Q: Which surface of the target, a serine 3-dehydrogenase from Bacteroidota, does this 76-residue minibinder cover?
The target sequence is: MKKAIIVGTTSGIGKGLAELLVEKQYQVGITGRRTERLEALTAQKPDFYISRTFDVTDTKETSDKLDALTAELGGLDLLIICSGTGDENNGLEFAVTISRQ
The starting binder sequence is: GRPFHETIRIYDYADGEVYFVEFDADEEEVEFEIVDSDGERLRFVYRRLSPRTGSLELEDSDGDSLRATFPLRRRR

Modelled complex:
């Protein structure tokens, strides 16, 4: 089973991506600041989602939490970051696993 | 005035490839593609269905497709 993490899944496009990947049989780690929305999405397909609430203003904490979520999924094939104008994405982009090897 | 748009950044983590996809959600239609760590192509088509509703279609290499609809965030 392929594994994805989507950051920003409480937004429109991120939510749509999560739903489509689950329909393609991905196990999907969903993240965001809105716990209620994460729980609602997880409840639709609880065998396919793992949810974690992130505060993306701390880039070190975000990196550690992405690593932990990857370990919980058992691997990672895709990391997708969704943002909109005015979202606080800059810290997350800096903490992104681009430098991960 | 600043346009409304969504930015999608896609990272292929397993083999170190990183994908960035950025488009303006006010576009009527945007196609983009990602390739996962196994080489499978995931082709997406974003469509703007109304000022407040967007859709994504996902098509695999065999032509099977799935569709999701979602609200669009508006900044004014």
């Amino acid at each position: 089973m392929k594994k994805a993490i989507i950051v920003g899944t409480t937004s429109g496009i991120g939510k749509g991506l999560a739903e489509l990947l689950v329909e393609k049989q991905y196990q999907v780690g969903i993240t965001g600041r809105r716990t209620e929305r994460l729980e609602a999405l997880t409840a639709q397909k609880p065998d396919f989602y793992i949810s974690r609430t992130f505060d993306v203003t701390d880039t070190k904490e975000t990196s550690d939490k992405l690593d932990a979520l990857t370990a919980e999924l058992g691997g990672l094939d895709l990391l997708i970051i969704c943002s909109g104008t005015g979202d606080e994405n800059n810290g997350l982009e800096f903490a992104v696993t681009i430098s991960r090897q | 005035g600043r346009p409304f748009h969504e930015t999608i950044r896609i990272y292929d983590y397993a083999d170190g490839e990183v994908y960035f996809v950025e488009f303006d959600a006010d576009e009527e239609e945007v196609e983009f593609e990602i390739v996962d760590s196994d080489g499978e192509r995931l082709r997406f088509v974003y469509r703007r269905l109304s000022p407040r509703t967007g859709s994504l279609e996902l098509e695999d290499s065999d032509g099977d497709s799935l569709r999701a609809t979602f609200p669009l965030r508006r900044r004014r």

A: It covers a greasy groove with charged edges. On the target, the glycine-rich loop at G12 leads into a helix that offers I13, G16, L17 and L20, with E23 and K24 further along. Beside it runs the strand from L78 to G84, whose backbone can pair with another strand. K2 and Y26 lie at one end. The binder is built from six strands: strand 1 pairs with the target strand, while strands 4, 5 and 6 face the helix. All structures and binding effects discussed here are computed predictions, not laboratory measurements.

Q: Take the starting design as the reference. What happens with P to V at position 3, R to E at position 9, F to M at position 44 and R to Y at position 75?

A: The predicted effect is negative, so the reference stays. In it, binder R9 on strand 1 pairs through its backbone with target I81, and its side chain forms a salt bridge with target E93. F44 on strand 4 packs against L17 and L20, while P3 and R75 have no steady contact. The edited design has no dependable predicted pose, so its new contacts can't be read. One likely factor is that E9 puts a negative charge near E93, but four edits share the result.

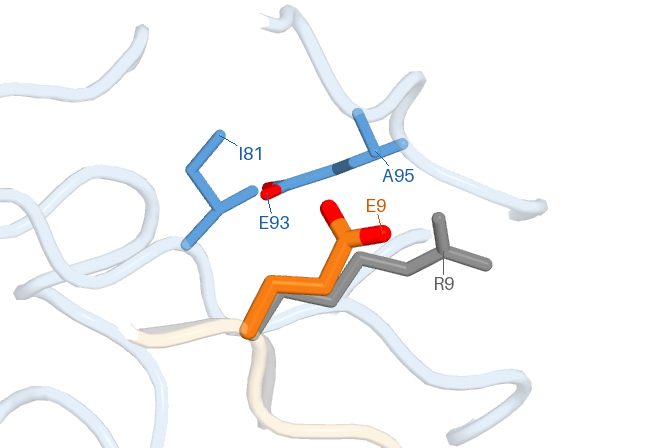
R9E in close-up, with the old side chain in gray, the new one in orange and target residues I81, E93 and A95 in blue. Throughout, dashed lines are the polar contacts of just the one model drawn; a bond that most other predictions lack is treated as absent in the text.

Q: And R to Q at position 2, P to G at position 3, A to F at position 14 and A to Q at position 68?

A: This combination is predicted to be damaging, and none of it is kept. Only A68, on strand 6, touches the target in the reference, where it packs on L20 of the helix. The other three positions have no steady contact. Perhaps glutamine is too polar for that greasy spot, though the model settles on no clear pose that would show it.

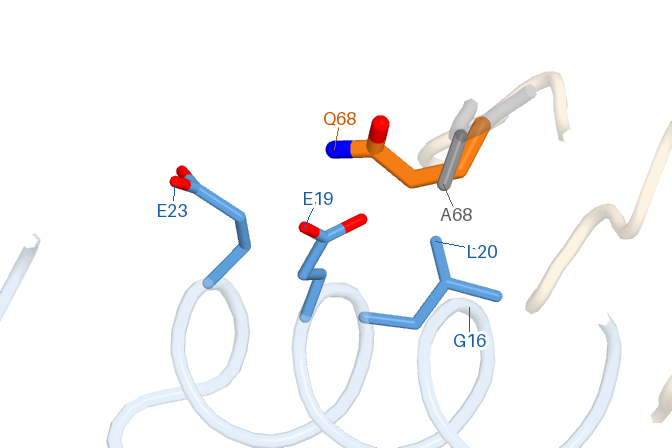
A68Q in close-up, with target residues G16, E19, L20 and E23.

Q: What about Y to E at position 13 with R to I at position 73?

A: The predicted effect is negative again, and the reference is unchanged. Y13, on strand 1, packs on target L76 and R100 and hydrogen-bonds to R100. R73 sits in a loop without steady contact. Glutamate could in principle attract R100, but it gives up the aromatic ring that covers L76, which may be the larger loss. With the pose uncertain, that remains an inference.

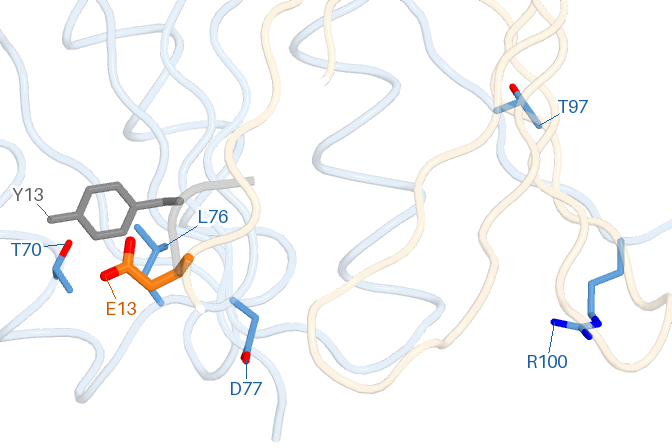
Y13E in close-up, with target residues T70, L76, D77, T97 and R100.

Q: Now R to I at position 9 with L to N at position 42?

A: Predicted to be damaging, so both edits are dropped. Isoleucine can't form the salt bridge that R9 makes with target E93, a plausible cost. L42, on strand 4, packs on target Y26 in the reference, and asparagine is more polar. No trustworthy pose emerges, and the two effects can't be separated.

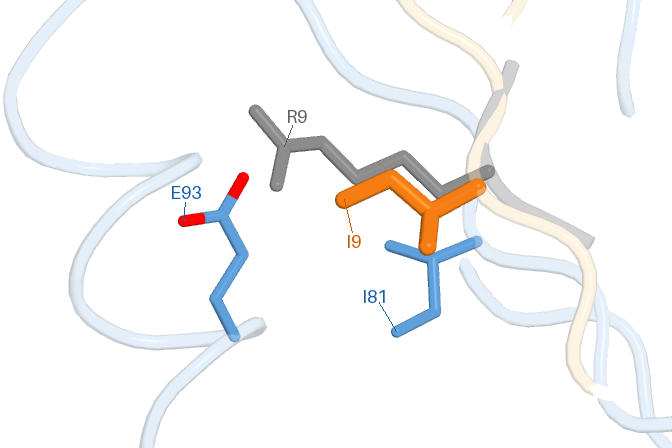
R9I in close-up, with target residues I81 and E93.

Q: How does L to R at position 42 fare with L to I at position 56?

A: The pair has a negative predicted effect, and the reference holds. L56, on strand 5, packs on G16, L17 and L20, at the heart of the helix contact. Isoleucine is just as greasy, so polarity can't be the trouble there. At position 42, a charge replaces a greasy side chain beside Y26, which may matter more. The predicted pose is too unsure to settle it.

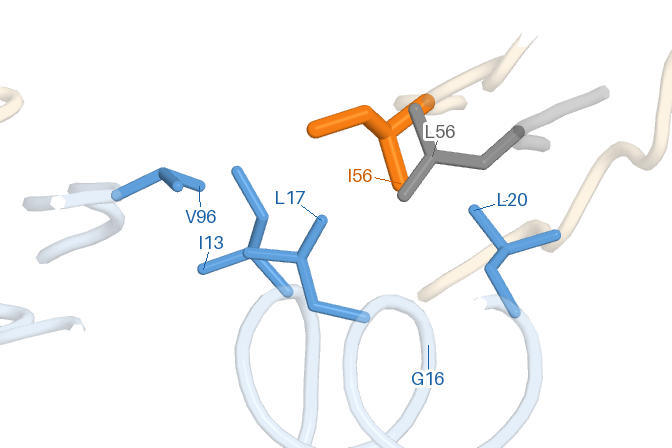
L56I in close-up, with target residues I13, G16, L17, L20 and V96.

Q: Next, D to Q at position 12 with L to F at position 56?

A: The predicted effect is strongly positive, and both edits enter the reference. The binder shifts on the target. F56 now packs on I13 and L17, where L56 had touched G16, L17 and L20. Q12, on strand 1, packs on L78, which D12 did not. Y13 gains backbone pairing with D77 but loses R100, and F23 lets go of I13. A broad aromatic ring probably suits the greasy helix face, but the two edits are never separated.

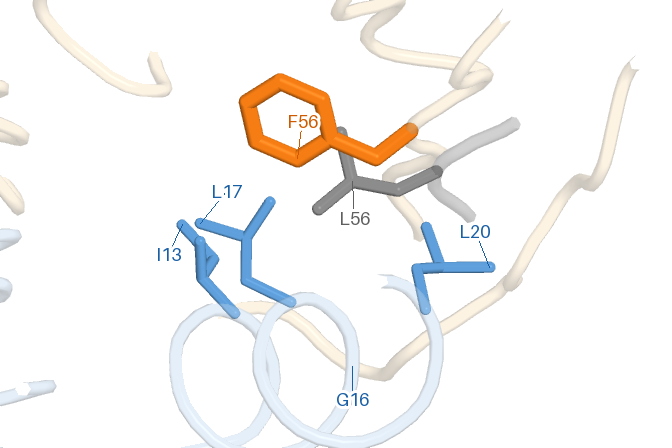
L56F in close-up, with target residues I13, G16, L17 and L20.

Q: From that new reference, what do Y to W at position 11 and V to I at position 18 do?

A: They are predicted to be highly damaging, and the reference stays put. Y11, in the middle of strand 1, pairs through its backbone with target L79 and packs on L79 and I81. V18, on strand 2, has no steady contact. Tryptophan is bulkier than tyrosine and may not fit against the target strand, but without a reliable pose this is only a guess.

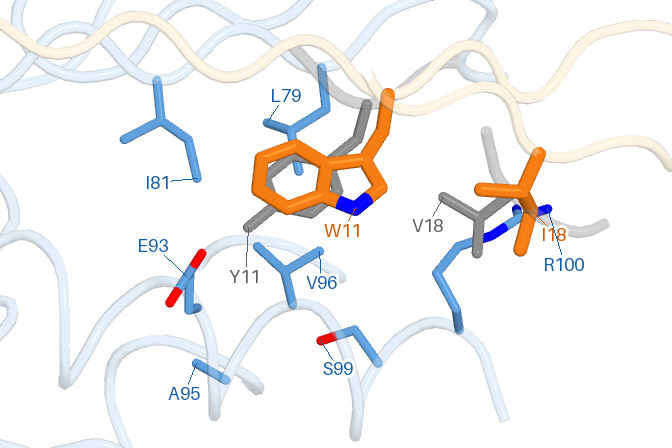
Y11W and V18I in close-up, with target residues L79, I81, E93, A95, V96, S99 and R100.

Q: What of Y to F at position 13, D to E at position 36, L to M at position 58 and L to R at position 66?

A: Together they are predicted to be advantageous, and all four are carried forward. F13 keeps its backbone pairing with D77 and its packing on L76 and I98, and adds D77 and L79. E36, on strand 3, keeps the salt bridge with K2 and gains contact with Y26, including a hydrogen bond. M58, on strand 5, exchanges L21 for K24 while holding L20. R66, on strand 6, gives up packing on K24 for a salt bridge with E23. That pairing of opposite charges may help, but no single edit can claim the gain.

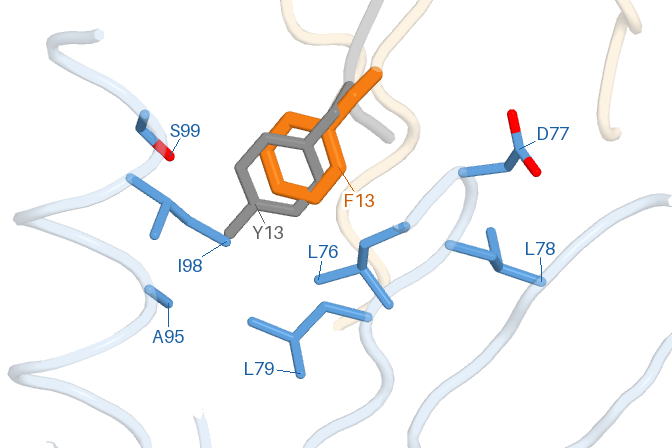
Y13F in close-up, with target residues L76, D77, L78, L79, A95, I98 and S99.

Q: Then E to V at position 36 with F to Y at position 70?

A: The predicted effect is strongly negative, so neither is kept. V36 still packs on K2 but loses the salt bridge with it, along with both contacts to Y26. Y70, on strand 6, keeps F70's packing on G12 and I13 and even adds G16. The lost charge pairing at K2 is a likely cost, though the tyrosine may contribute.

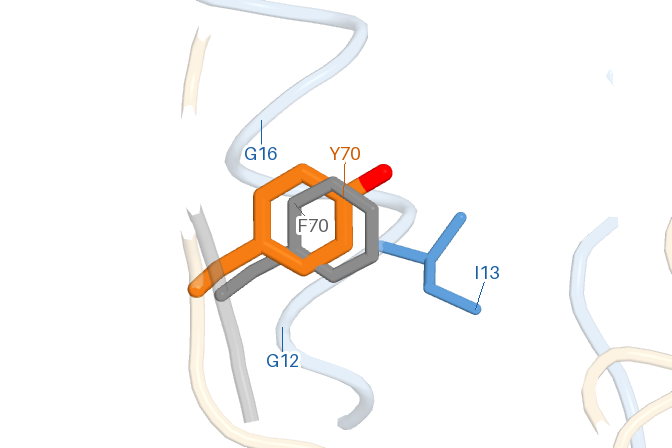
F70Y in close-up, with target residues G12, I13 and G16.

Q: And V to T at position 21 with E to R at position 59?

A: This pair is predicted to be advantageous, and both edits join the reference. Neither position, on strands 2 and 5, has a steady target contact before or after. The only listed change is that I10 no longer packs on L78, which is a loss. The contacts therefore don't explain the gain.

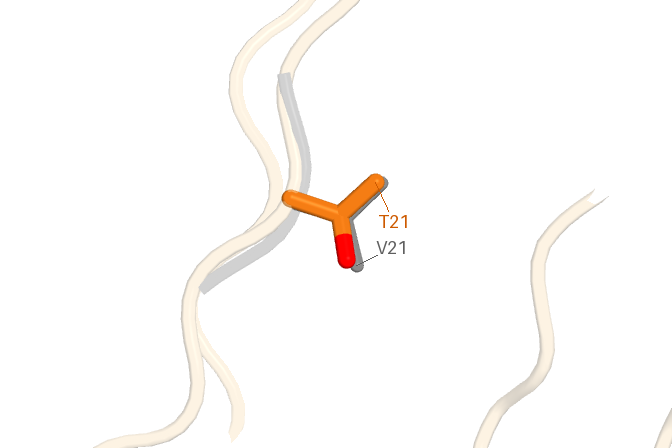
V21T in close-up, with no target residue near enough to be drawn.

Q: What follows from F to S at position 4, E to V at position 6, R to I at position 9 and L to W at position 42?

A: A strongly negative predicted effect, and the reference is unchanged. Some contacts grow: V6 packs on I13, and W42 reaches L21 and Y26 as well as K24. I9 keeps its backbone pairing with I81 but moves from L92 to E88. Against that, S4 loses F4's packing on T85, the neighbouring H5 loses its backbone hydrogen bonds there, and E36 loses its salt bridge with K2. Serine is probably too small and polar to replace phenylalanine at T85, though four edits are mixed here.

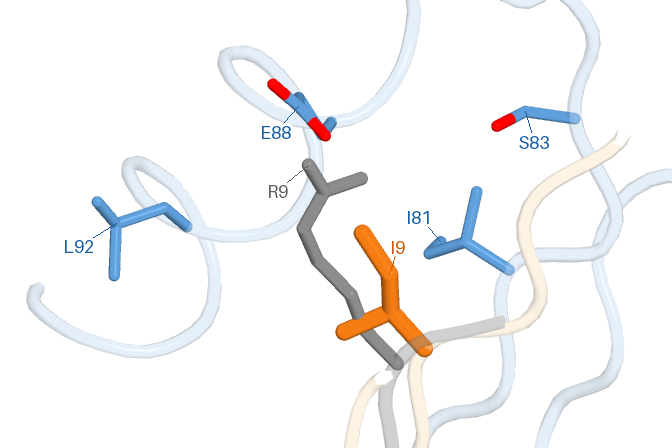
R9I in close-up, with target residues I81, S83, E88 and L92.

Q: How about F to Y at position 70 with P to L at position 71?

A: Predicted to be highly damaging, so both are left out. Y70 still packs on G12 and I13, and position 71 is only marginally near the target either way. Elsewhere, Y11 loses A95, F13 loses I98 and V18 loses S99. Tyrosine's added hydroxyl may be unwelcome in a greasy spot, but the local contacts alone don't show why the drop is so large.

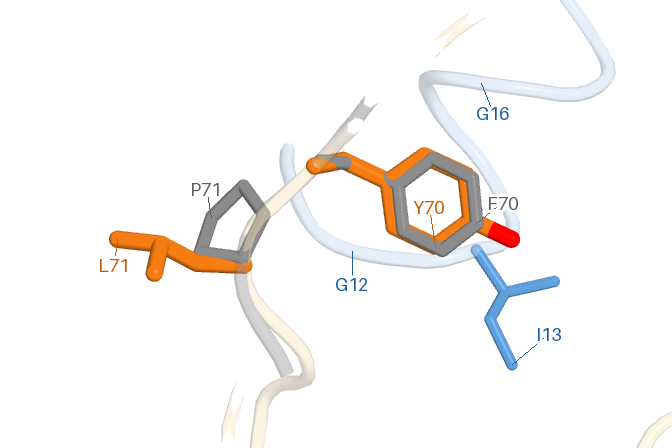
F70Y and P71L in close-up, with target residues G12, I13 and G16.

Q: R to G at position 9 with F to L at position 70?

A: The predicted effect is strongly negative, and the reference survives. G9 keeps the backbone pairing with I81 but has no side chain to pack on L92. L70 holds G12 and I13 and adds G16, so counting neighbours would not predict a loss. Leucine does lack the flat aromatic ring, which may matter, but the glycine could be just as responsible.

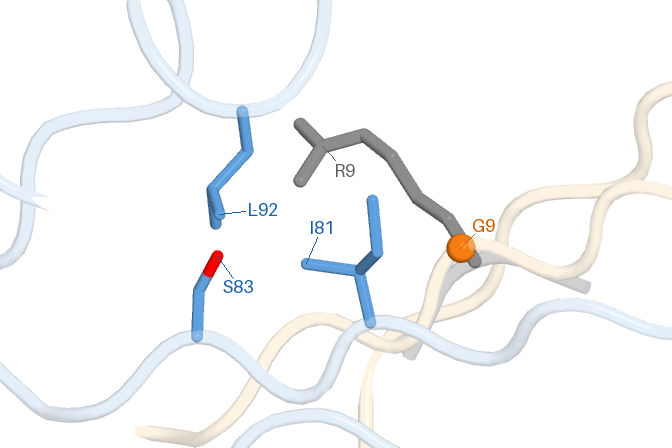
R9G in close-up, with target residues I81, S83 and L92.

Q: T to H at position 7 with F to Q at position 70?

A: Also predicted to be highly damaging; neither edit is adopted. H7, on strand 1, retains T7's backbone pairing with S83. Q70 packs on G12 and G16 and hydrogen-bonds to E19, but it leaves I13. That new bond probably doesn't repay the loss of a greasy ring against I13. F13 also loses I98.

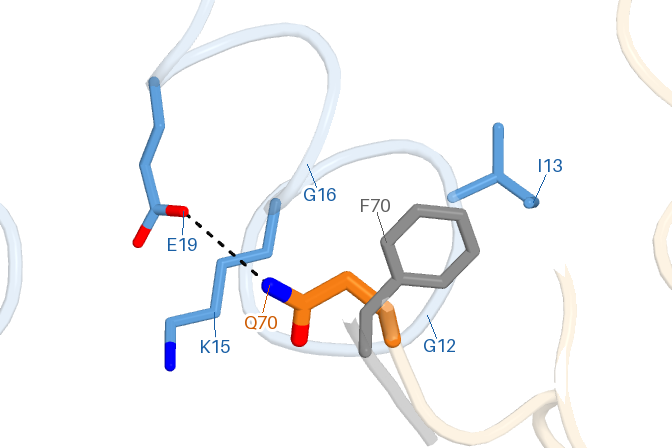
F70Q in close-up, with target residues G12, I13, K15, G16 and E19.

Q: E to T at position 6, R to Y at position 9, L to E at position 42 and F to H at position 70?

A: The predicted effect is strongly negative, and the reference remains. Several local contacts look richer: T6 packs on I13 and C82, Y9 on I81, S83 and N89, and E42 forms a salt bridge with K24. H70 still packs on G12 and I13. Yet F4 and H5 both lose T85. Histidine's more polar ring may suit the greasy spot less well than phenylalanine's, but the four edits can't be untangled.

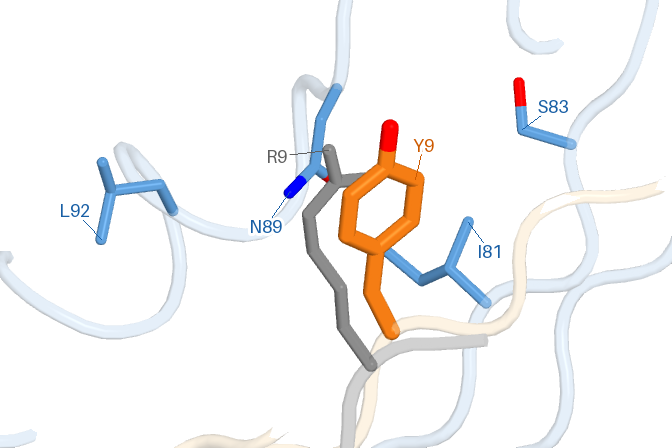
R9Y in close-up, with target residues I81, S83, N89 and L92.

Q: R to K at position 9 with L to E at position 72?

A: This is predicted to be damaging, so the reference keeps R9 and L72. K9 preserves the backbone pairing with I81 but no longer packs on L92. In the loop after strand 6, L72 packs on I13, whereas E72 loses that contact and lies near target E19. Two negative charges close together are a likely penalty. F4 and H5 also lose T85.

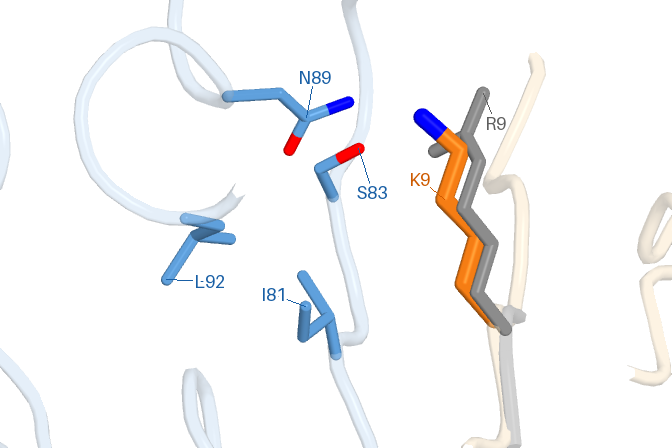
R9K in close-up, with target residues I81, S83, N89 and L92.

Q: D to N at position 60 with F to L at position 70?

A: A strongly negative predicted effect; both are rejected. D60, on strand 5, packs on K24 and forms a salt bridge with it, while N60 has no steady contact. Being neutral, asparagine can't replace that bridge, which is one probable cause. L70 matches F70's contacts with G12 and I13, so its share is unclear.

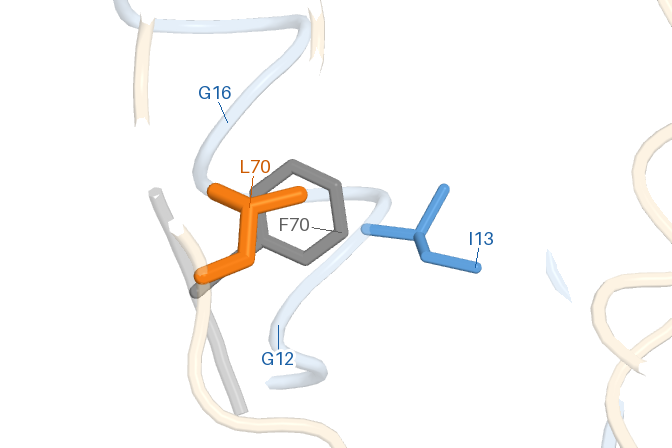
F70L in close-up, with target residues G12, I13 and G16.

Q: F to A at position 13 with E to D at position 36?

A: The predicted effect is negative, and the reference stands. A13 keeps the backbone pairing with D77 but loses all side-chain packing on L76, D77, L79 and I98. D36 still packs on K2, without the salt bridge or the contacts to Y26. Alanine is probably too small to cover the greasy residues F13 covers, though the change at 36 may add to the loss.

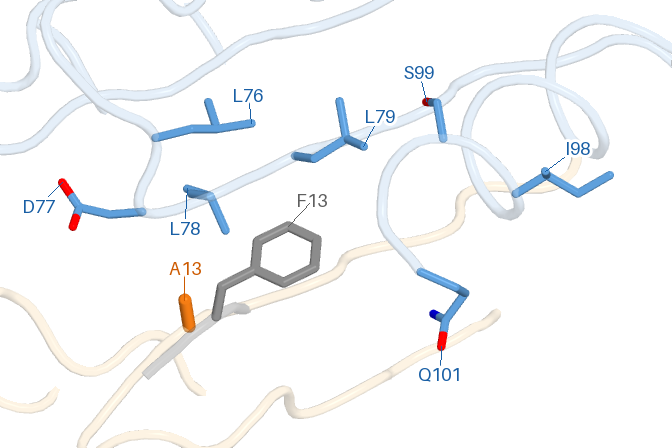
F13A in close-up, with target residues L76, D77, L78, L79, I98, S99 and Q101.

Q: F to A at position 4 with F to Y at position 70?

A: Predicted to be highly damaging, so neither is carried forward. A4 loses the packing on T85, most likely because it is so small. Y70 again holds G12 and I13. Y11's side chain gains a hydrogen bond to the backbone of L92, but E36 loses its salt bridge with K2 and F56 loses L20.

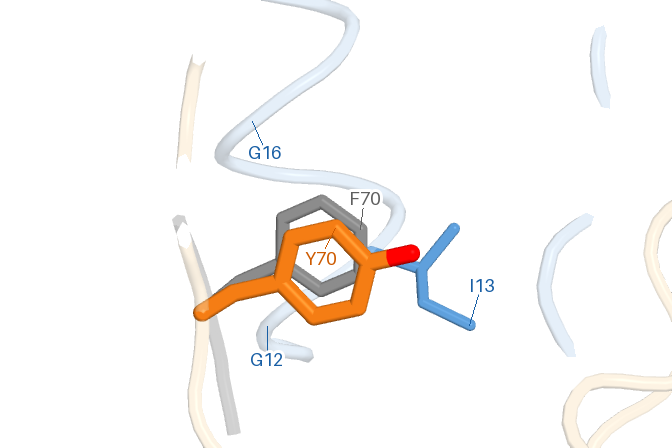
F70Y in close-up, with target residues G12, I13 and G16.

Q: Which design is best overall, then?

A: The one that adds V21T and E59R to the six edits already carried: D12Q, L56F, Y13F, D36E, L58M and L66R. It is predicted to be far better than the starting design.
The best binder sequence is: GRPFHETIRIYQFADGEVYFTEFDADEEEVEFEIVESDGERLRFVYRRLSPRTGSFEMRDSDGDSRRATFPLRRRR

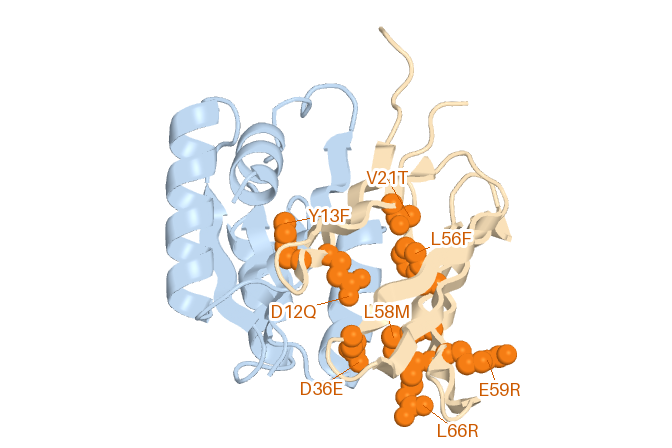
The whole complex, with the target in pale blue, the binder in pale orange and the side chains that differ from the start as orange spheres.

Q: So what does this target want from a binder?

A: The predictions favor a strand that pairs with the target's L79, I81 and S83, flanked by greasy side chains and well-placed charges. Toward the helix, they favor phenylalanine at binder positions 56 and 70. At 70, tyrosine, leucine, glutamine and histidine all appear in strongly negative designs, even where packing on G12 and I13 persists, though always alongside other edits.

On strand 1, a large aromatic at position 13 suits L76, L79 and I98; glutamate and alanine there both come with losses. Position 9 is best left as arginine, since five replacements fail in combinations, even when the backbone pairing remains. F4 against T85 and L72 against I13 also look worth keeping.

At the edges, charge should oppose charge: E36 with K2, D60 with K24, R66 with E23. Avoid a negative charge near E19, and don't assume that an extra contact means a better design. Most of these lessons rest on edits made together, so they are leads to test one at a time. The gain with V21T and E59R, away from the interface, remains unexplained.